# Nanobody design against Salinibacter ruber CsgE

The starting design was a 117-residue nanobody (VHH) modelled against the curli production assembly/transport protein CsgE from Salinibacter ruber. Every structure and binding outcome here is a prediction from a modelled interface, not a measurement.

Target sequence: MKKGISVAGLIIDRTHSVIGRDFQDAFNDHWTEPEGVSSFTIRIDEQPLPQFGSKIQVSVEGTTLFQAQLRPEYQRIRKAARQAAARTRYYLQEFYEPREVY

Starting design: DVQLVESGGGVVQPGGSLRLSCVASGYSVKNLLMGWYRQAPGKEREKVAHIDPGGKLIYADSAKGRFTISRDESKNTVYLQMNSLRPEDTAAYYCRAFRPRLFENYWGQGTLVTVSS

The two are predicted to dock like this:
């Protein structure tokens, strides 16, 4: 049973293209809530790179945890999203302390 | 690459104090997630304390109230001040640096702390 979980974190999706949308969908598919961690905010940002795809960045409150240049290749996008989700979950488990709510 | 050298371990009586130092090279400690871990004989390595680039501190329950992690950017060093030491604090203490953007972990060689009456 998860303990200390009262409020799930927030994922802010700032993607614009099919690359970003596929990434976000795959990220959500692989996402597992970290144990004992709440009140976190995950940002997924996309910067289009004309003719070269997009740069995808995943961060937690200003700390970048994953960054990749992706083309519209579905399997590569899914692999990148799986890695990003795993890194983000690990970071939250190891290094993140929830903000106090008053 | 980041290299970490711990020092300050030794033998102390229960109730005593020690300050561990971790000197980093290769990167500035202000840009690293730095932490202390410990491993007692026959046990798994466990988290003791962390400090992130913004100065946010996190302590394991066993360390709260007794241990203080701090950072001196001018010496590129992270400290663990250990007070009110108990025999169960006996362990090898390791410094860890983590670079979130590159997802890279670095470990020091460790420094031994023995608390015995």
């Amino acid at each position: 049973m998860k303990k200390g979980i009262s409020v799930a974190g927030l994922i802010i999706d700032r993607t614009h293209s099919v690359i970003g949308r596929d990434f976000q969908d795959a990220f959500n598919d692989h996402w597992t809530e970290p144990e004992g961690v709440s009140s976190f905010t995950i940002r997924i940002d996309e910067q289009p790179l004309p003719q070269f795809g997009s740069k995808i960045q995943v961060s937690v409150e200003g700390t970048t945890l994953f960054q990749a240049q992706l083309r519209p290749e579905y399997q590569r996008i899914r692999k990148a999203a799986r890695q990003a989700a795993a890194r983000t979950r690990y970071y939250l488990q190891e290094f993140y302390e929830p903000r106090e709510v008053y | 690459d980041v290299q970490l050298v711990e020092s300050g371990g030794g033998v102390v009586q229960p109730g005593g104090s020690l300050r561990l130092s971790c000197v980093a090279s290769g990167y500035s400690v202000k840009n690293l997630l730095m932490g202390w871990y410990r491993q007692a004989p026959g046990k798994e390595r466990e988290k003791v304390a962390h400090i992130d680039p913004g100065g946010k501190l996190i302590y394991a329950d066993s360390a709260k109230g007794r241990f203080t992690i701090s950072r001196d950017e001018s010496k590129n060093t992270v400290y663990l001040q250990m007070n009110s030491l108990r025999p169960e604090d006996t362990a090898a203490y390791y410094c860890r640096a983590f670079r979130p953007r590159l997802f890279e972990n670095y470990w020091g060689q460790g420094t031994l702390v023995t608390v015995s009456s």

Numbering runs sequentially along each chain rather than following an antibody scheme.

The nanobody sat against a target helix and a nearby strand. On the helix, binder L33, H50, R96 and F98 gathered around F95, binder Y37, K47 and R96 made polar contacts with E94, and binder F103 lay against R87 and Y90. Binder P100 and R101 reached the strand at T63, T64 and Q67, while binder K56 and I58 met loop residue E97. Each mutant was built on the running best, initially this design.

## 1. L33Y+F98V

Binder L33 in CDR1 and F98 in CDR3 both packed against target F95. The binder with L33Y+F98V was predicted to be a far weaker hit than the running best. No reliable pose emerged. Adding bulk on one side of F95 while removing a ring on another may have spoiled the fit, though the two effects were not separated.

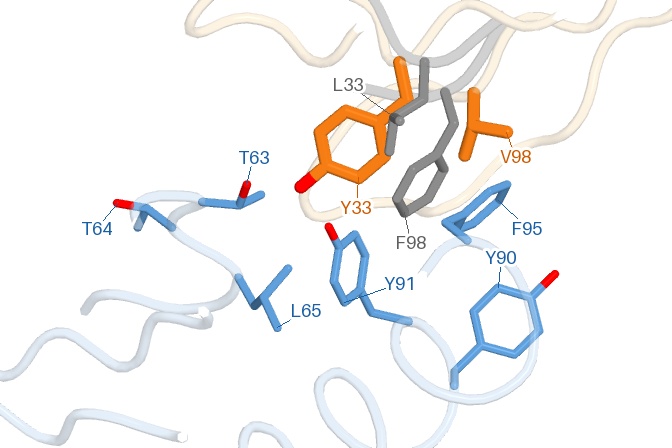
L33Y+F98V near target Y90, Y91 and F95, with old side chains gray, new ones orange and target residues blue. In every panel, a dashed line is a polar contact in that particular model; the text counts only contacts that most of the models share.

## 2. R96W+F98Y

In CDR3, R96 formed a salt bridge with target E94, hydrogen-bonded to Y90 and, like binder F98, touched F95. Put simply, R96W+F98Y made the binder stick far less tightly in the prediction. The model could not place it confidently. Tryptophan cannot form a salt bridge and tyrosine adds a polar hydroxyl, so either change could have contributed.

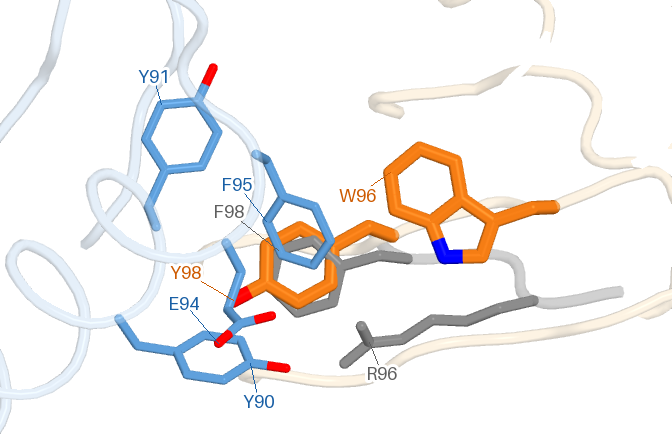
R96W+F98Y beside target Y90, Y91, E94 and F95.

## 3. F103V+N105S

Further along CDR3, F103 rested on target R87 and Y90, and N105 only grazed Y90. Applied together, F103V+N105S yielded a much looser predicted binder. Its pose was uncertain. Valine offers far less surface than phenylalanine, a plausible cost, but the serine's share was unknown.

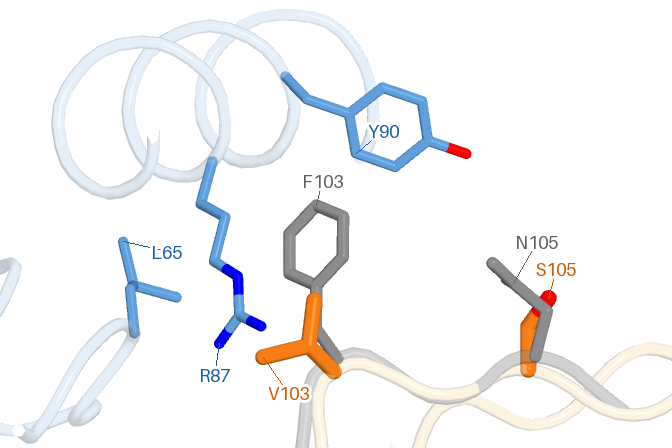
F103V+N105S laid onto the earlier design's pose, near target L65, R87 and Y90.

## 4. K56R

K56 in CDR2 hydrogen-bonded to the backbone of target E97. With K56R swapped in, the mutant was predicted to bind much like the running best. Arginine made the same bond, suggesting that either long, positive side chain could serve. The change was not kept.

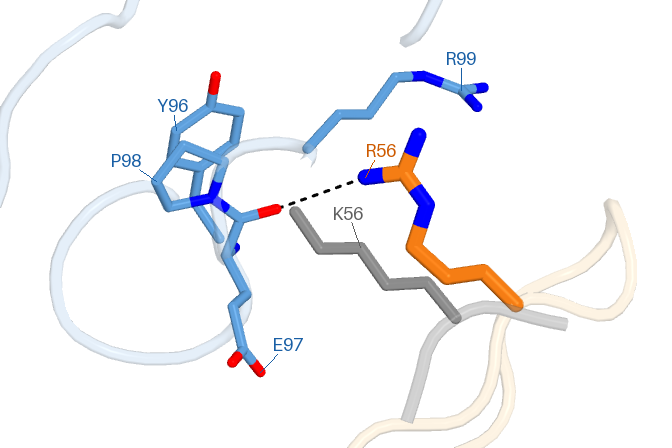
K56R beside target Y96, E97, P98 and R99.

## 5. F98I

Here binder F98, which packed against target F95, was changed alone. Once F98I was made, the binder was expected to grip far more loosely than the running best. No dependable pose was found. Isoleucine is also hydrophobic, so the position probably needed the ring's shape or reach.

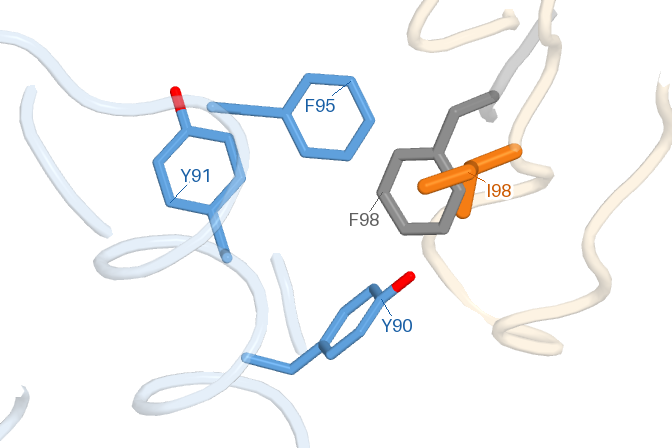
F98I near target Y90, Y91 and F95.

## 6. F103L

Binder F103 lay against R87 and Y90 on the target helix. Basically, F103L pushed predicted binding sharply downward. The mutant had no convincing placement. A flat ring can pack against both arginine and tyrosine, which branched leucine probably did less well.

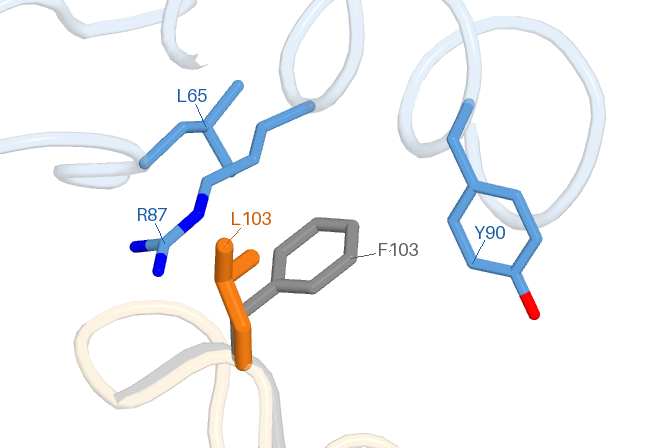
F103L laid onto the earlier design's pose, near target L65, R87 and Y90.

## 7. L33A+R96T

Binder L33 and R96 both touched target F95, and R96 also bonded to Y90 and E94. The binder with L33A+R96T came out as a far weaker predicted hit. Its position on the target was unresolved. Two shorter side chains may have left a gap around F95, and threonine lacks the charge to pair with E94. Neither change could be blamed alone.

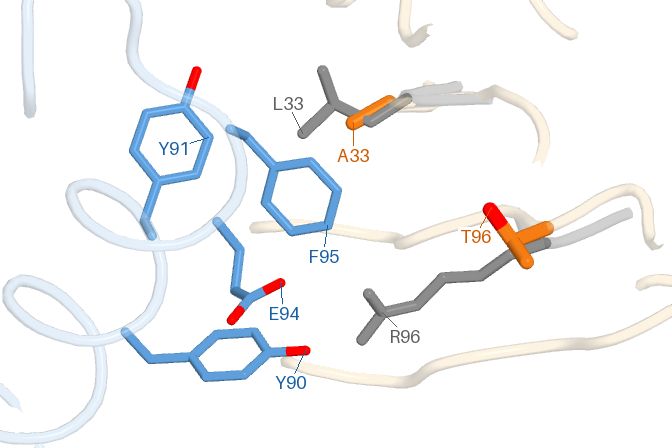
L33A+R96T beside target Y90, Y91, E94 and F95.

## 8. D52L

D52 in CDR2 had no consistent contact with the target. D52L made the binder stick more tightly in the prediction and became the running best. L52 packed against target Y96, and binder F98 gained contact with target Y91. Hydrogen bonds from binder K56 to the E97 backbone and binder R101 to the T64 backbone were lost. A hydrophobic side chain probably suited this aromatic patch better than a carboxylate, which is costly to bury.

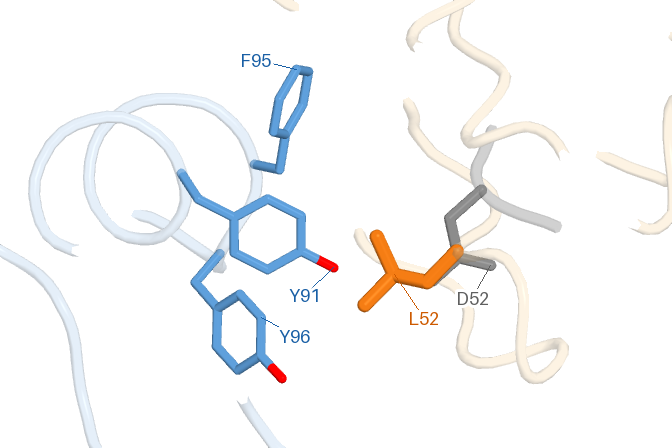
D52L beside target Y91, F95 and Y96.

## 9. P53S+F98I

P53 in CDR2 brushed target T63 and Y91, while binder F98 now packed against Y91 and F95. P53S+F98I, applied to the running best, yielded a far looser binder in the model. No trustworthy pose emerged. F98I had already been very costly alone, so little could be learned about the serine.

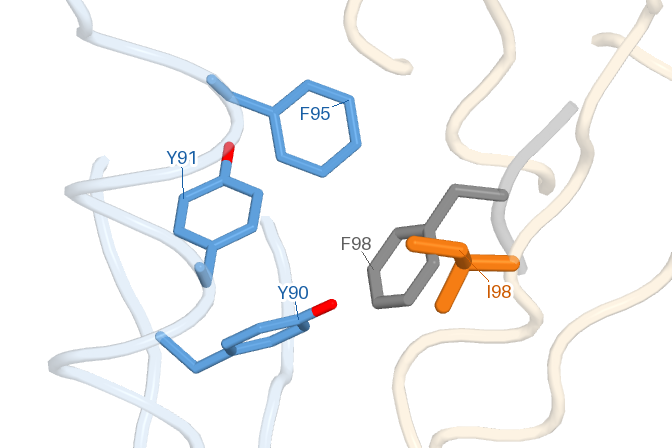
The F98I change near target Y90, Y91 and F95.

## 10. H50N

H50 in CDR2 packed against target F95. With H50N swapped in, predicted binding ended up about level with the running best. Asparagine only skimmed F95, and packing was lost between binder K47 and target E94 and between binder L52 and I58 and target Y96. Binder R101 regained its backbone bond to target T64. The histidine ring seemed dispensable, but the change was not kept.

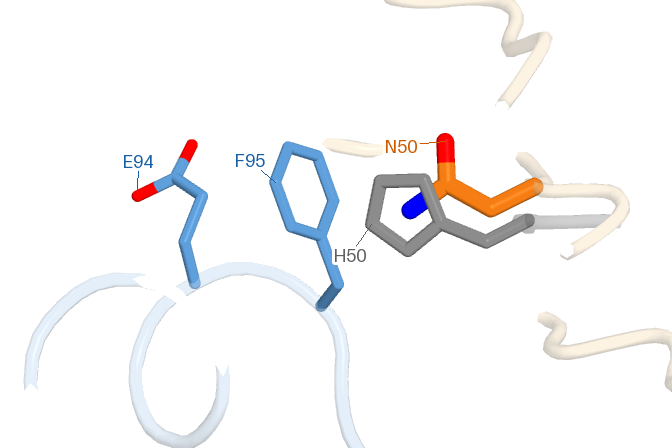
H50N beside target E94 and F95.

## 11. F103Y

Binder F103 still rested on target R87 and Y90. Once F103Y was made, the binder was predicted to grip more loosely than the running best. Tyrosine kept both contacts and binder F98 gained packing on target Y90, but binder R101 lost its hydrogen bond to target Q67. The ring probably preserved the pose, while the hydroxyl may have nudged the loop.

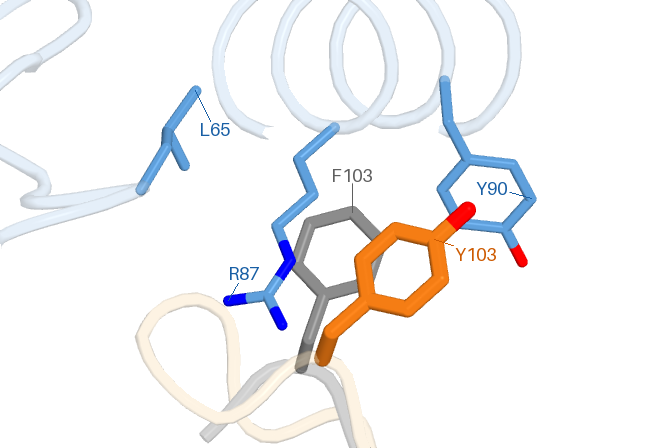
F103Y near target L65, R87 and Y90.

## 12. F103I

This mutant put isoleucine in place of the same binder ring on target R87 and Y90. F103I drove predicted binding steeply downward. As with leucine, the pose was unreliable, reinforcing the inference that an aliphatic side chain could not replace the aromatic face.

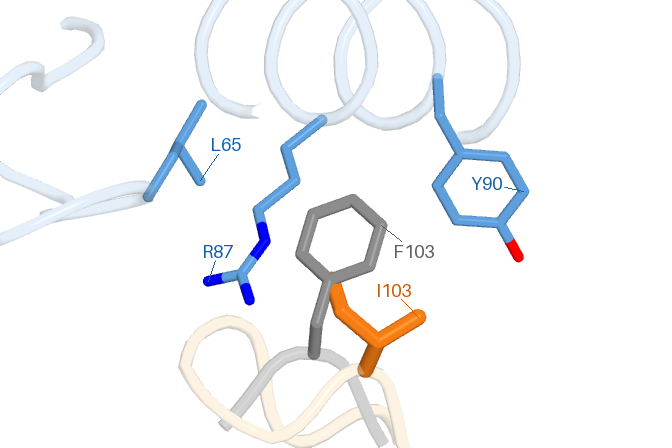
F103I near target L65, R87 and Y90.

## 13. N105P

N105 in CDR3 made only glancing contact with target Y90 and F95. The binder with N105P was a far weaker predicted hit than the running best. Proline made no lasting contact, and packing was lost between binder R96 and target E94 and between binder F98 and target Y91. Hydrogen bonds appeared from binder Y37 to target E94 and binder R101 to target T64. These shifts hardly explained so large a drop; proline's rigid backbone may have distorted CDR3.

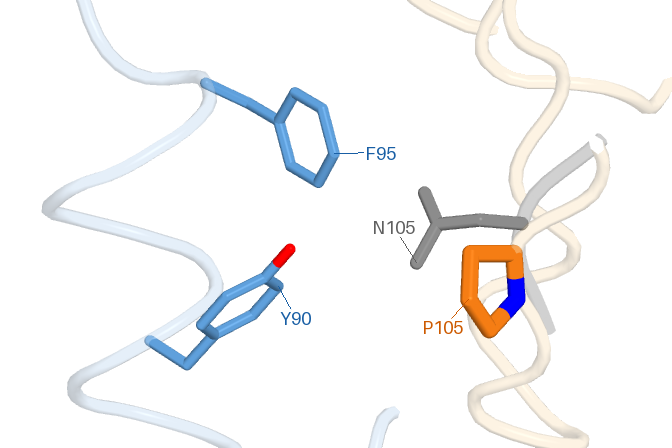
N105P near target Y90 and F95.

## 14. L33V

L33 in CDR1 now packed against target Y91 and F95. Put simply, L33V made the binder stick more tightly in the model, and it joined D52L in the running best. Valine kept both contacts, and binder F98 gained packing on target Y90. The slightly smaller side chain may have let that ring settle against the helix without opening a gap.

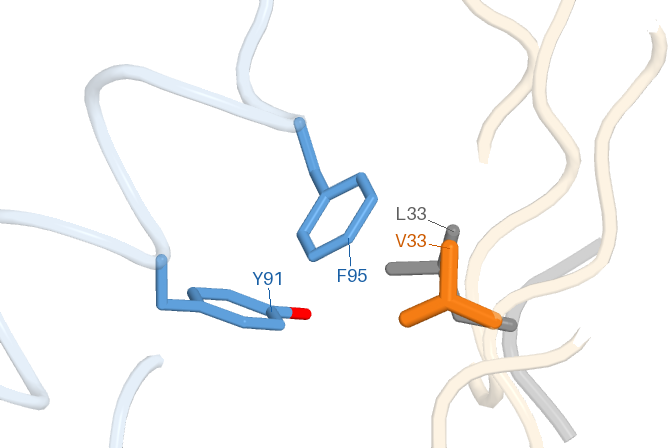
L33V beside target Y91 and F95.

## 15. G54S+K56R

In CDR2, G54 had no stable target contact, and K56 lightly touched target E61, Y96 and E97. G54S+K56R yielded a binder predicted to be roughly equivalent to the running best. S54 grazed target E61, while R56 formed a salt bridge with it and packed against Y96. The extra contacts brought no clear gain, perhaps because water competed for them. The pair was not kept.

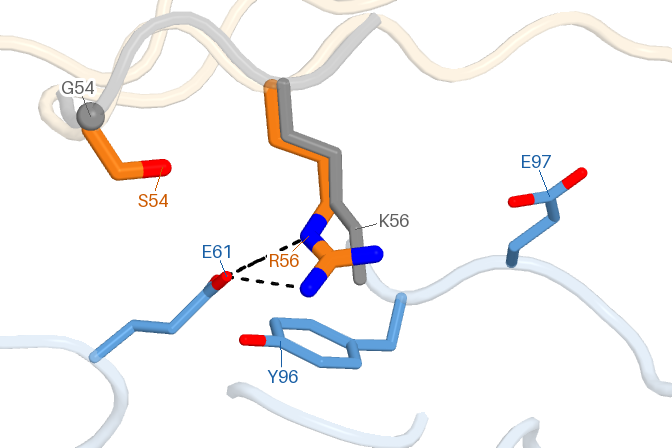
G54S+K56R beside target E61, Y96 and E97.

## 16. G54S+R101L

Binder G54 still made no regular contact, and R101 in CDR3 shared a backbone-to-backbone hydrogen bond with target T64. With G54S+R101L swapped in, the mutant ended up a stronger predicted binder, and both changes were kept. L101 packed against target F66 and Q67 and hydrogen-bonded through its backbone to R87, while S54 brushed E61 and T63. Binder P53 gained packing on target T63 and binder P100 on target L65 and Y91, though binder R96 lost packing on target E94. Broader hydrophobic contact along the strand was a plausible reason, but neither change was tested alone.

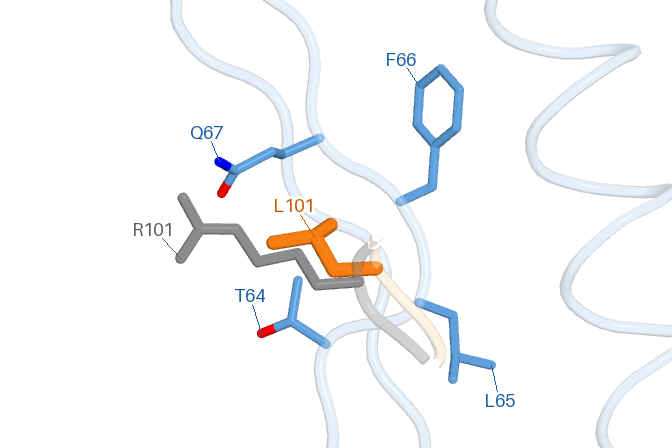
The R101L change beside target T64, L65, F66 and Q67.

## The final design and what CsgE favors

The best design carried L33V+D52L+G54S+R101L. It was predicted to bind far better than the start, with a confidently modelled interface.

Final sequence: DVQLVESGGGVVQPGGSLRLSCVASGYSVKNLVMGWYRQAPGKEREKVAHILPSGKLIYADSAKGRFTISRDESKNTVYLQMNSLRPEDTAAYYCRAFRPLLFENYWGQGTLVTVSS

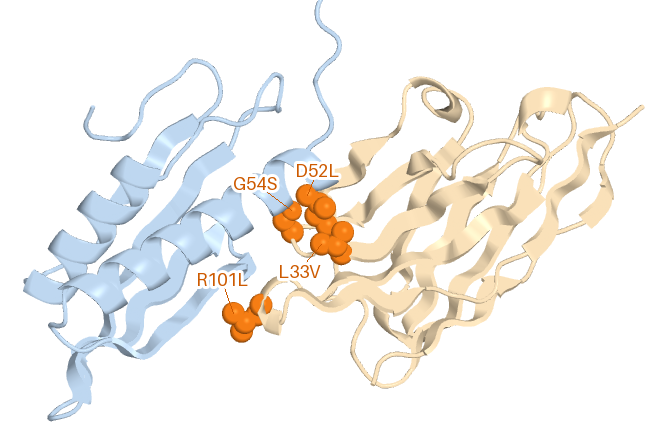
The final complex, with the target pale blue, the binder pale orange and side chains that differ from the start as orange spheres.

The predictions favored close hydrophobic packing on the target's aromatic patch: a compact valine at binder 33 against Y91 and F95, leucine at 52 against F95 and Y96, and phenylalanines at 98, against Y90 and F95, and at 103, against R87 and Y90. Along the target strand, the best model used binder P53, P100 and L101, with S54 nearby. Binder K47 and R96 supplied positive charge to target E94, although R96 was only ever replaced alongside another change. Binder positions 50 and 56 tolerated the substitutions tried, and binder D61 remained near the like charge of target E100, a possible repulsion left untested.

The predictions argued against aliphatic replacements for binder F98 or F103, a hydroxyl on F103, proline at 105, and aspartate at 52 where leucine could cover the target's rings.